How does a small protein grip a surface where greasy side chains lie next to charged ones? It has to cover the nonpolar groups without stranding the polar ones away from water or a partner. The target here, a cupin domain-containing protein from Actinomycetota, poses this problem with hydrophobic strands bordered by loops bearing glutamate, arginine and histidine.

Target sequence: MENNDKVWAVHPDTVEPITAENEHIKGHVIVRVLSRHPTVLENTFPPNTWLGKHEHGSDTLYIVKEGEFHIEGERVYYPGDVRFVAKGHAYGPEWAGPNGAKLLIVAVNGQFGTEWL

Starting binder, an 82-residue minibinder: MIAYPTLEELRENYPELAELLEELKGEGRTFSRKEFKERATARARQVVDPGEDPYGFPIFISELEHIAENDFGVKLEPPKDR

A model of the two together, with the target as the first chain:
Amino acid sequence: MENNDKVWAVHPDTVEPITAENEHIKGHVIVRVLSRHPTVLENTFPPNTWLGKHEHGSDTLYIVKEGEFHIEGERVYYPGDVRFVAKGHAYGPEWAGPNGAKLLIVAVNGQFGTEWL
Amino acid sequence: MIAYPTLEELRENYPELAELLEELKGEGRTFSRKEFKERATARARQVVDPGEDPYGFPIFISELEHIAENDFGVKLEPPKDR
């Protein structure tokens, strides 16, 4: 159902997921698009899902809801952690731990996009 | 990067998807959002390569769902209660 431009709310459980996969992902990511503008995604990463090095077209927040999320050269992120990455800053590879992970991904400004390296 | 289509861009640049939306409208029934997304995903994968932008693909399907409901008159069940 349509959200108002001034005020909106959505719970992920009301959103049907779509699977994201490509040659840069070992496994797949279960994506619930909570908002298009601004982009807000809830990503569920099955256990050991692995994503190659990439960057985004917007400043981006990762907010860990469940499980453990690993980013090479950074740290392991746990539920409640908030991680910021600037537009155009490449990072990764990254992967979900043995219990999987669930994250909110929020594009702060600009159009969310992913460029693989 | 997968771009967000306007209604005109959909008809011009993704005729196979516009055709799908006309087919769904023509069936004359209300679709669950799950069913819509499954059919939309299946058709869109034939004309949009998720390999370039795997996260953009779900966003594209969300945009298509919006267009279907608001501009093509495809009837969709309300979102699940939570």

Nothing here is measured in a laboratory: the structures are computed, and each effect is judged by how a prediction model scores the interface. Each round alters the template, meaning the best design so far, and substitutions are always in the binder.

Round 1. What follows from changing proline 79 to alanine? This loop proline rests against the target's Met1.

Prediction: Predicted binding is greatly reduced. The variant cannot be placed reliably on the target, so its contacts are unknown. Proline's rigidity may help organize the binder's tail in this template.

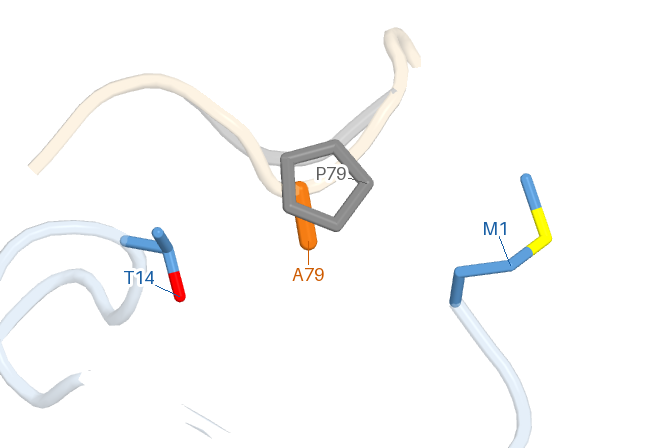
Proline 79 to alanine, overlaid on the template's pose, with the old side chain gray, the new one orange, and target Met1 and Thr14 blue. Each close-up shows one of several predicted models, with close polar atoms joined by dashes; only those that persist from model to model count as bonds in the text.

Round 2. Proline 58, in binder helix 4, sits against target Ile18 and Val31. What is the effect of proline 58 to methionine?

Prediction: The variant is inferior by the score. Methionine keeps target Ile18 but trades Val31 for Thr19 and Ala20. Binder Glu52 gains a backbone hydrogen bond to target Asn22, while binder Pro54 leaves target Ile25 and Trp116, and binder Tyr55 leaves target Ala20. The longer side chain probably unseats its neighbours.

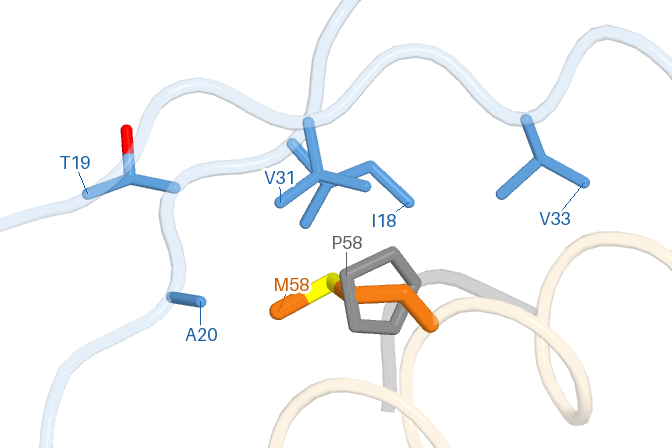
Proline 58 to methionine, with target Ile18, Thr19, Ala20 and Val31.

Round 3. How does tyrosine 55 to phenylalanine fare? This helix 4 ring lies among target Ala20, Val29, Val31, Leu51 and Phe112.

Prediction: The substitution is predicted to strengthen binding greatly, and it enters the template. The ring loses target Phe112 but adds Ile25 and Trp116, and binder Pro54 reaches target Glu21. These nonpolar surroundings probably offer tyrosine's hydroxyl little in return for the water it gives up.

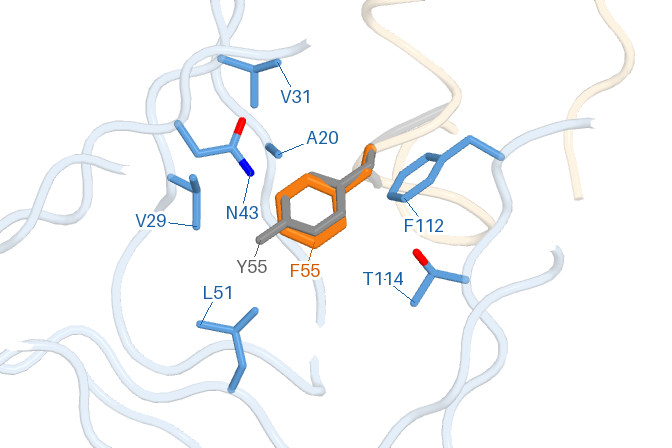
Tyrosine 55 to phenylalanine, among target Ala20, Val29, Val31, Leu51 and Phe112.

Round 4. Histidine 66, in helix 4, touches target Met1 and hydrogen-bonds to target Arg36. What does histidine 66 to glutamine do?

Prediction: Predicted binding is essentially unchanged, and the template stays. Glutamine loses Met1 but still hydrogen-bonds to Arg36, so its amide seems an adequate stand-in for the ring.

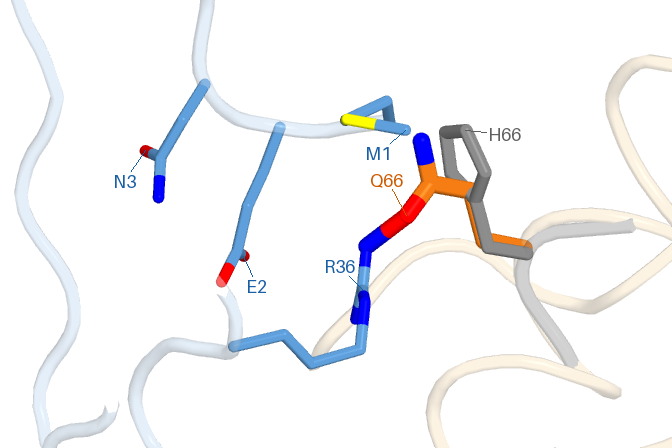
Histidine 66 to glutamine, near target Met1 and Arg36.

Round 5. Glutamate 63, in helix 4, forms a salt bridge with target Arg36 and a hydrogen bond to target His37. What comes of glutamate 63 to aspartate?

Prediction: This is predicted to be severely damaging, and no dependable complex emerges. Being one carbon shorter, aspartate may hold its charge where it cannot be properly paired.

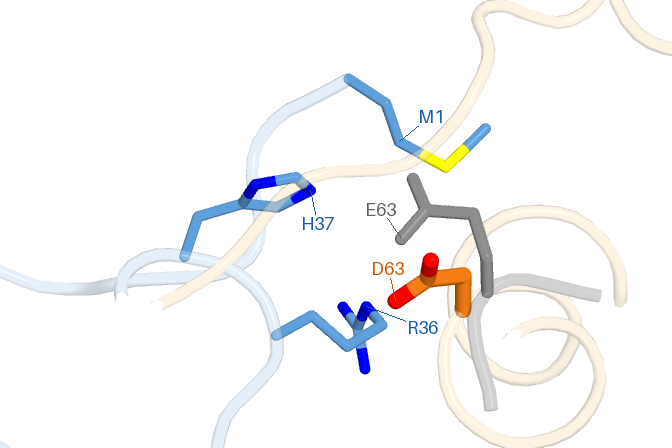
Glutamate 63 to aspartate, overlaid on the template's pose beside target Arg36 and His37.

Round 6. What happens on changing methionine 1, histidine 66 and arginine 82 all to asparagine? The binder's first and last residues touch target Gly113 and His11 respectively, while its histidine meets target Met1 and Arg36.

Prediction: The trio is predicted to be tolerated, but is not carried forward. Binder Asn1 has no lasting contact, Asn66 touches target Arg36 without a hydrogen bond, and Asn82 hydrogen-bonds to target His11. Binder Ile59 adds target Val33. These positions appear permissive, though opposing effects could cancel.

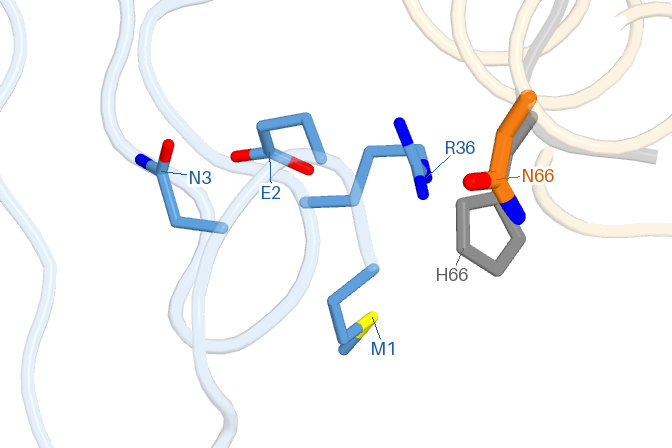
Histidine 66 to asparagine, near target Met1 and Arg36.

Round 7. Lysine 34, in binder helix 3, leans on target Glu16. How does lysine 34 to arginine compare?

Prediction: The two are about level by the score, so lysine stays. Arginine adds a salt bridge with Glu16, but competition from water may leave that pairing worth little.

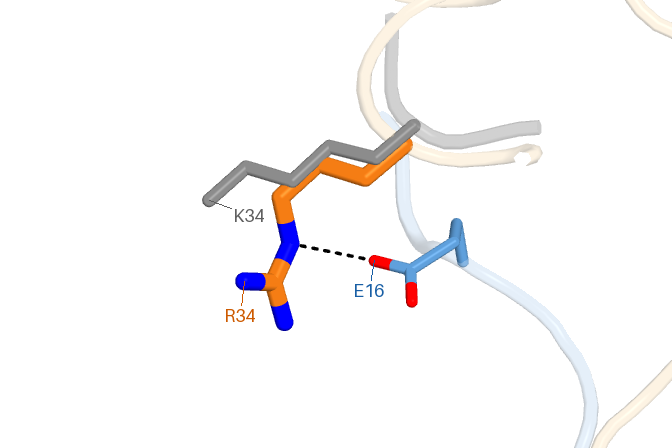
Lysine 34 to arginine, beside target Glu16.

Round 8. What results from combining lysine 34 to threonine, phenylalanine 55 to lysine and glutamate 63 to threonine? On the target, the original residues meet Glu16, the hydrophobic patch around Val29 and Val31, and the Arg36 and His37 pair, respectively.

Prediction: The combination is far inferior by the score, with no trustworthy bound arrangement. Putting a charge into the hydrophobic patch is a likely cause, although the three effects are not separated.

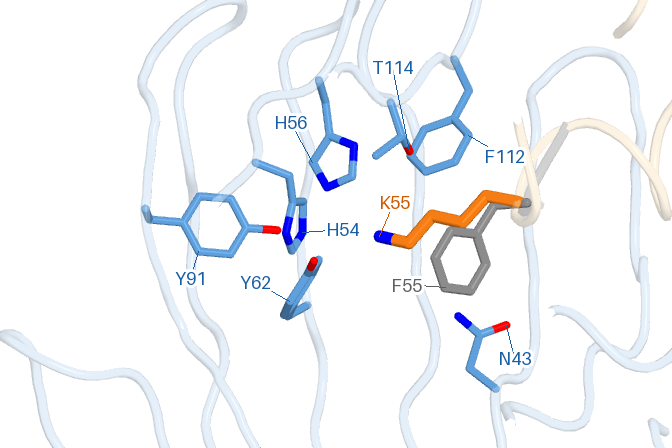
Phenylalanine 55 to lysine, overlaid on the template's pose, with target residues including Asn43, Phe112 and Thr114.

Round 9. Binder Tyr4, in a loop, touches target His37 and Gln111. Binder Lys37, in helix 3, lies on target Glu16 and Ile18 and hydrogen-bonds to the Glu16 backbone, while binder Glu63 engages target Arg36 and His37. What do tyrosine 4 to asparagine, lysine 37 to valine and glutamate 63 to threonine do together?

Prediction: Predicted binding is improved, and all three enter the template. Asn4 hydrogen-bonds to target Arg36, Val37 still covers target Glu16 and Ile18, and Thr63 only grazes Arg36. Binder Met1 leaves target Gly113, and binder Ser62 loses its hydrogen bond to Arg36. Valine may suit the nonpolar Ile18, but no single substitution can be credited. Evidently the salt bridge at position 63 is dispensable here, so its loss alone is unlikely to explain round 5.

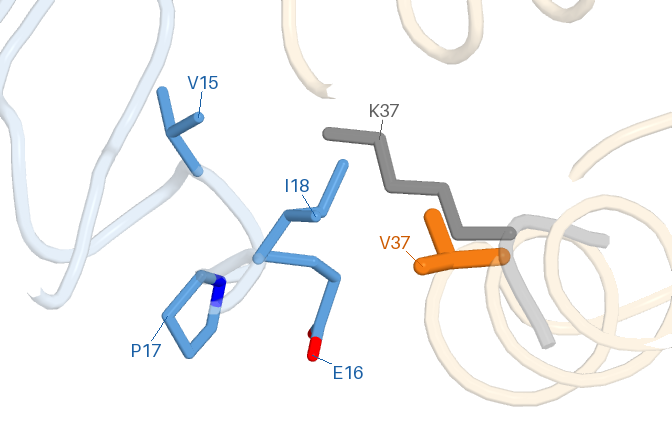
Lysine 37 to valine, with target Val15, Glu16, Pro17 and Ile18.

Round 10. How does the binder respond to lysine 34 to methionine, phenylalanine 57 to serine and lysine 80 to methionine? From helix 3, helix 4 and the tail, these residues touch target Glu16, Ile18 and Thr14, respectively.

Prediction: The set is predicted to weaken binding sharply, leaving the binder's placement uncertain. Removing the ring that covers Ile18 is a plausible reason, but either methionine could contribute.

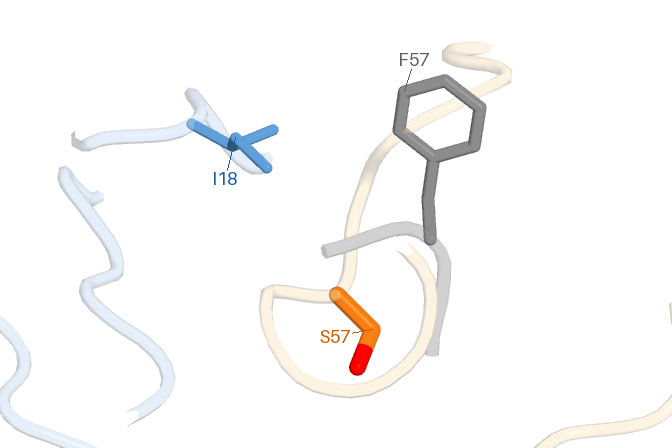
Phenylalanine 57 to serine, overlaid on the template's pose beside target Ile18.

Round 11. Serine 62, in helix 4, nestles against target Val33 and Arg36. What about serine 62 to asparagine?

Prediction: Predicted binding is about the same, and serine remains. Asparagine keeps both contacts and hydrogen-bonds to Arg36, which binder Ile59 now also touches. There seems to be room for a modest polar group.

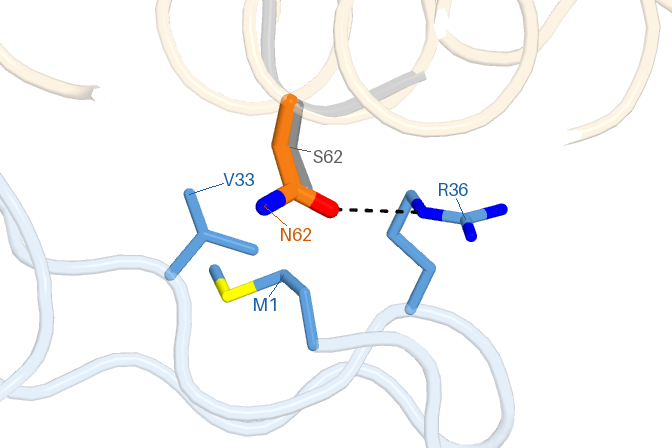
Serine 62 to asparagine, with target Met1, Val33 and Arg36.

Round 12. What does lysine 34 to arginine do in the present template, where the lysine still touches target Glu16?

Prediction: It is again predicted to be neutral and is not kept. The salt bridge with Glu16 reappears, supporting the inference that this pairing adds little.

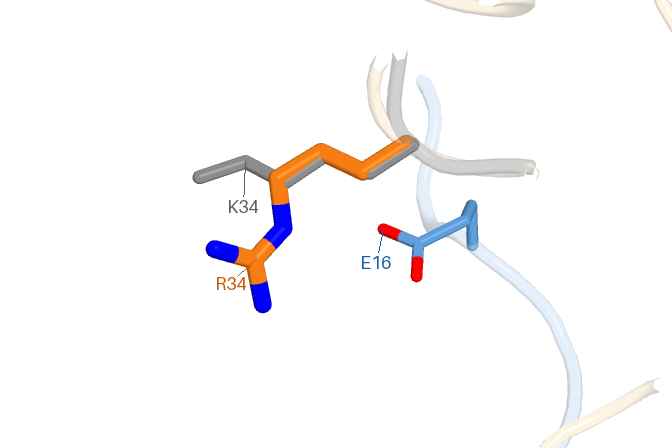
Lysine 34 to arginine, next to target Glu16.

Round 13. Binder Pro79 now only brushes target Thr14. What follows from proline 79 to threonine?

Prediction: The variant roughly ties by the score, and the template stands. Threonine's contact with Thr14 is just as faint. Proline is therefore not always needed, and the contrast with round 1 could reflect either the replacement or the altered template.

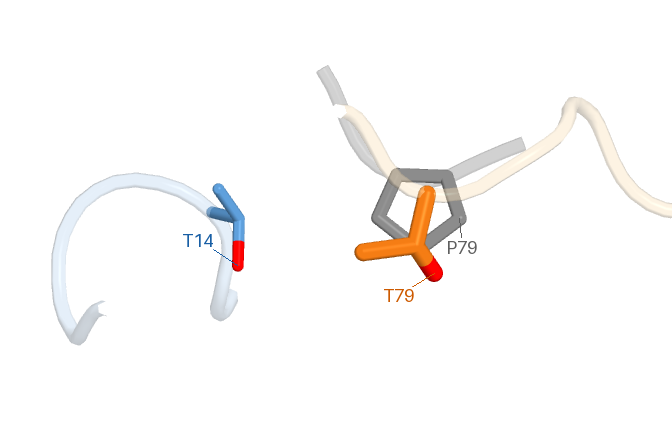
Proline 79 to threonine, near target Thr14.

Round 14. What is the effect of lysine 34 to glycine, which removes the side chain lying against target Glu16?

Prediction: It is predicted to be tolerated, though it is not adopted. Glycine scarcely reaches Glu16, suggesting that this side chain contributes little to the interface.

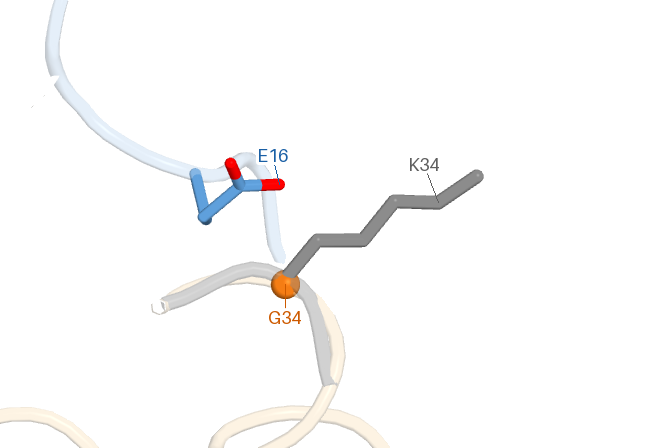
Lysine 34 to glycine, beside target Glu16.

Round 15. Binder Asn4 hydrogen-bonds to target Arg36. How does asparagine 4 to tyrosine, a return to the starting residue, fare?

Prediction: It is predicted to be advantageous and joins the template. On the target, tyrosine lies against Arg36, His37 and Gln111 and hydrogen-bonds to Thr39 and the Phe112 backbone. Binder Ile59 gains target Phe112, and binder Ser62 gains hydrogen bonds to Arg36. Tyrosine probably suits this spot because it finds polar partners, which it lacks at position 55. The gain in round 9 thus seems to come from Val37, Thr63 or both.

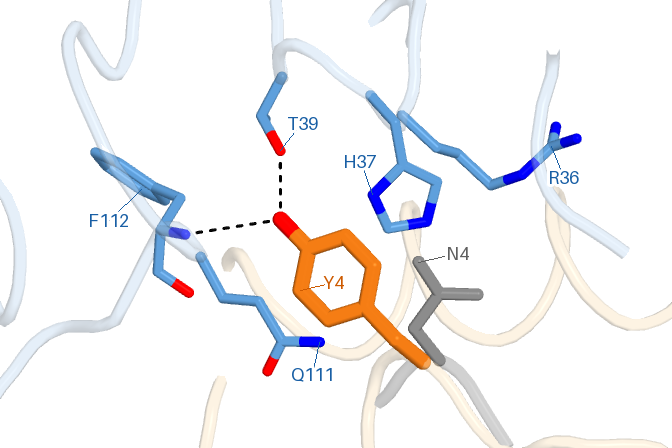
Asparagine 4 to tyrosine, with target Arg36, His37, Thr39, Gln111 and Phe112.

Round 16. Alanine 44, in helix 3, makes no consistent contact with the target. What does alanine 44 to valine do?

Prediction: Predicted binding is reduced. Valine makes no consistent contact either, so the contacts do not explain the result. A branched side chain might disturb the binder's own helix.

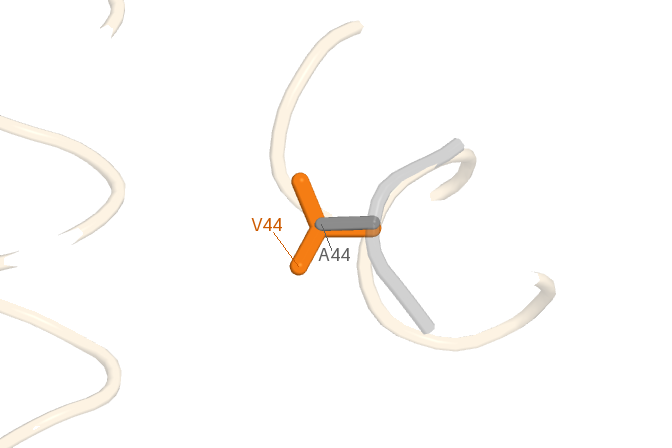
Alanine 44 to valine, with no target residue near enough to draw.

Round 17. What comes of histidine 66 to phenylalanine, where the histidine touches target Met1 and hydrogen-bonds to target Arg36?

Prediction: Predicted binding is little changed, and histidine stays. Phenylalanine rests on target Glu2 and Arg36 without the hydrogen bond, which therefore appears optional.

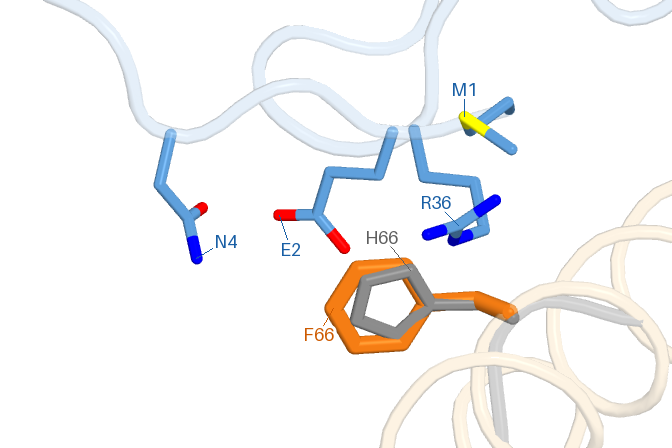
Histidine 66 to phenylalanine, near target Met1, Glu2 and Arg36.

Round 18. Binder Ser62 touches target Val33 and now hydrogen-bonds to target Arg36 through both backbone and side chain. How does serine 62 to tryptophan compare?

Prediction: The variant is far inferior by the score. Tryptophan still touches both residues but swaps the Arg36 hydrogen bonds for one to the Val33 backbone. Binder Arg45, Glu52 and Thr63 gain hydrogen bonds to target Thr19, Trp116 and Arg36, respectively. However, binder Phe55 loses target Ile25 and Trp116, and binder Ile59 loses target Phe112. The bulky ring probably shifts helix 4, sacrificing hydrophobic packing that the new bonds cannot replace.

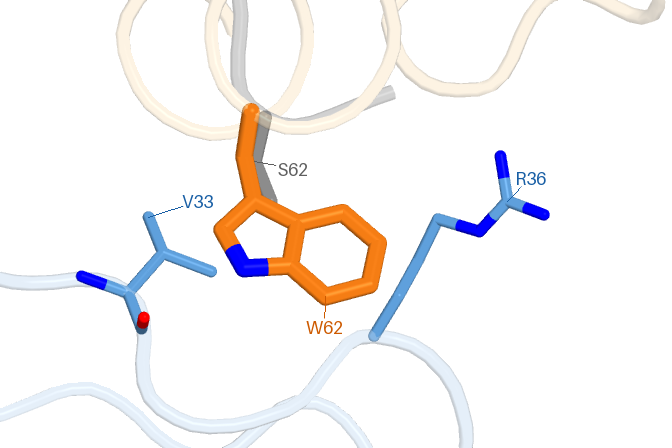
Serine 62 to tryptophan, with target Val33 and Arg36.

The best design is the template from round 15, far superior to the start by the score. It carries lysine 37 to valine, tyrosine 55 to phenylalanine and glutamate 63 to threonine.

Final sequence: MIAYPTLEELRENYPELAELLEELKGEGRTFSRKEFVERATARARQVVDPGEDPFGFPIFISTLEHIAENDFGVKLEPPKDR

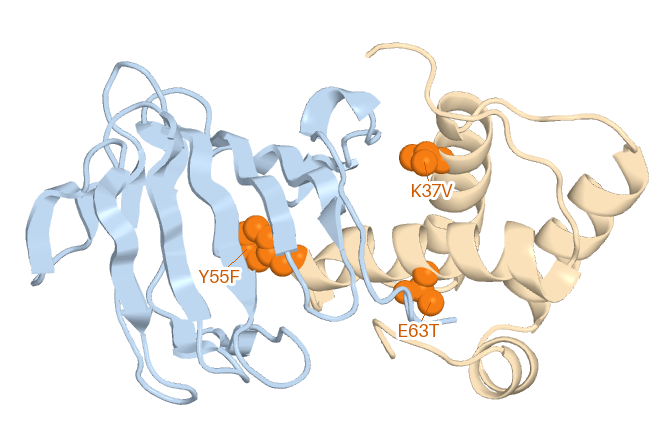
The final complex, with the target pale blue, the binder pale orange, and side chains that differ from the start as orange spheres.

The predictions favor a binder whose helix 4 fits closely over the target's hydrophobic strands. Phenylalanine is preferred to tyrosine at binder position 55, and compact proline to methionine at 58. Binder Pro54 and Ile59 extend this surface, while Val37, Phe57 and Ile61 cover target Ile18, though none of these five is tested alone. Near target Arg36, the predictions favor tyrosine at binder position 4 and a small polar residue at 62, and they accept threonine at 63 alongside Val37. Binder positions 34 and 66 allow varied side chains. The choices to avoid are great bulk at 62, aspartate at 63, valine at 44, alanine at 79 (at least in the starting design) and probably a charge at 55.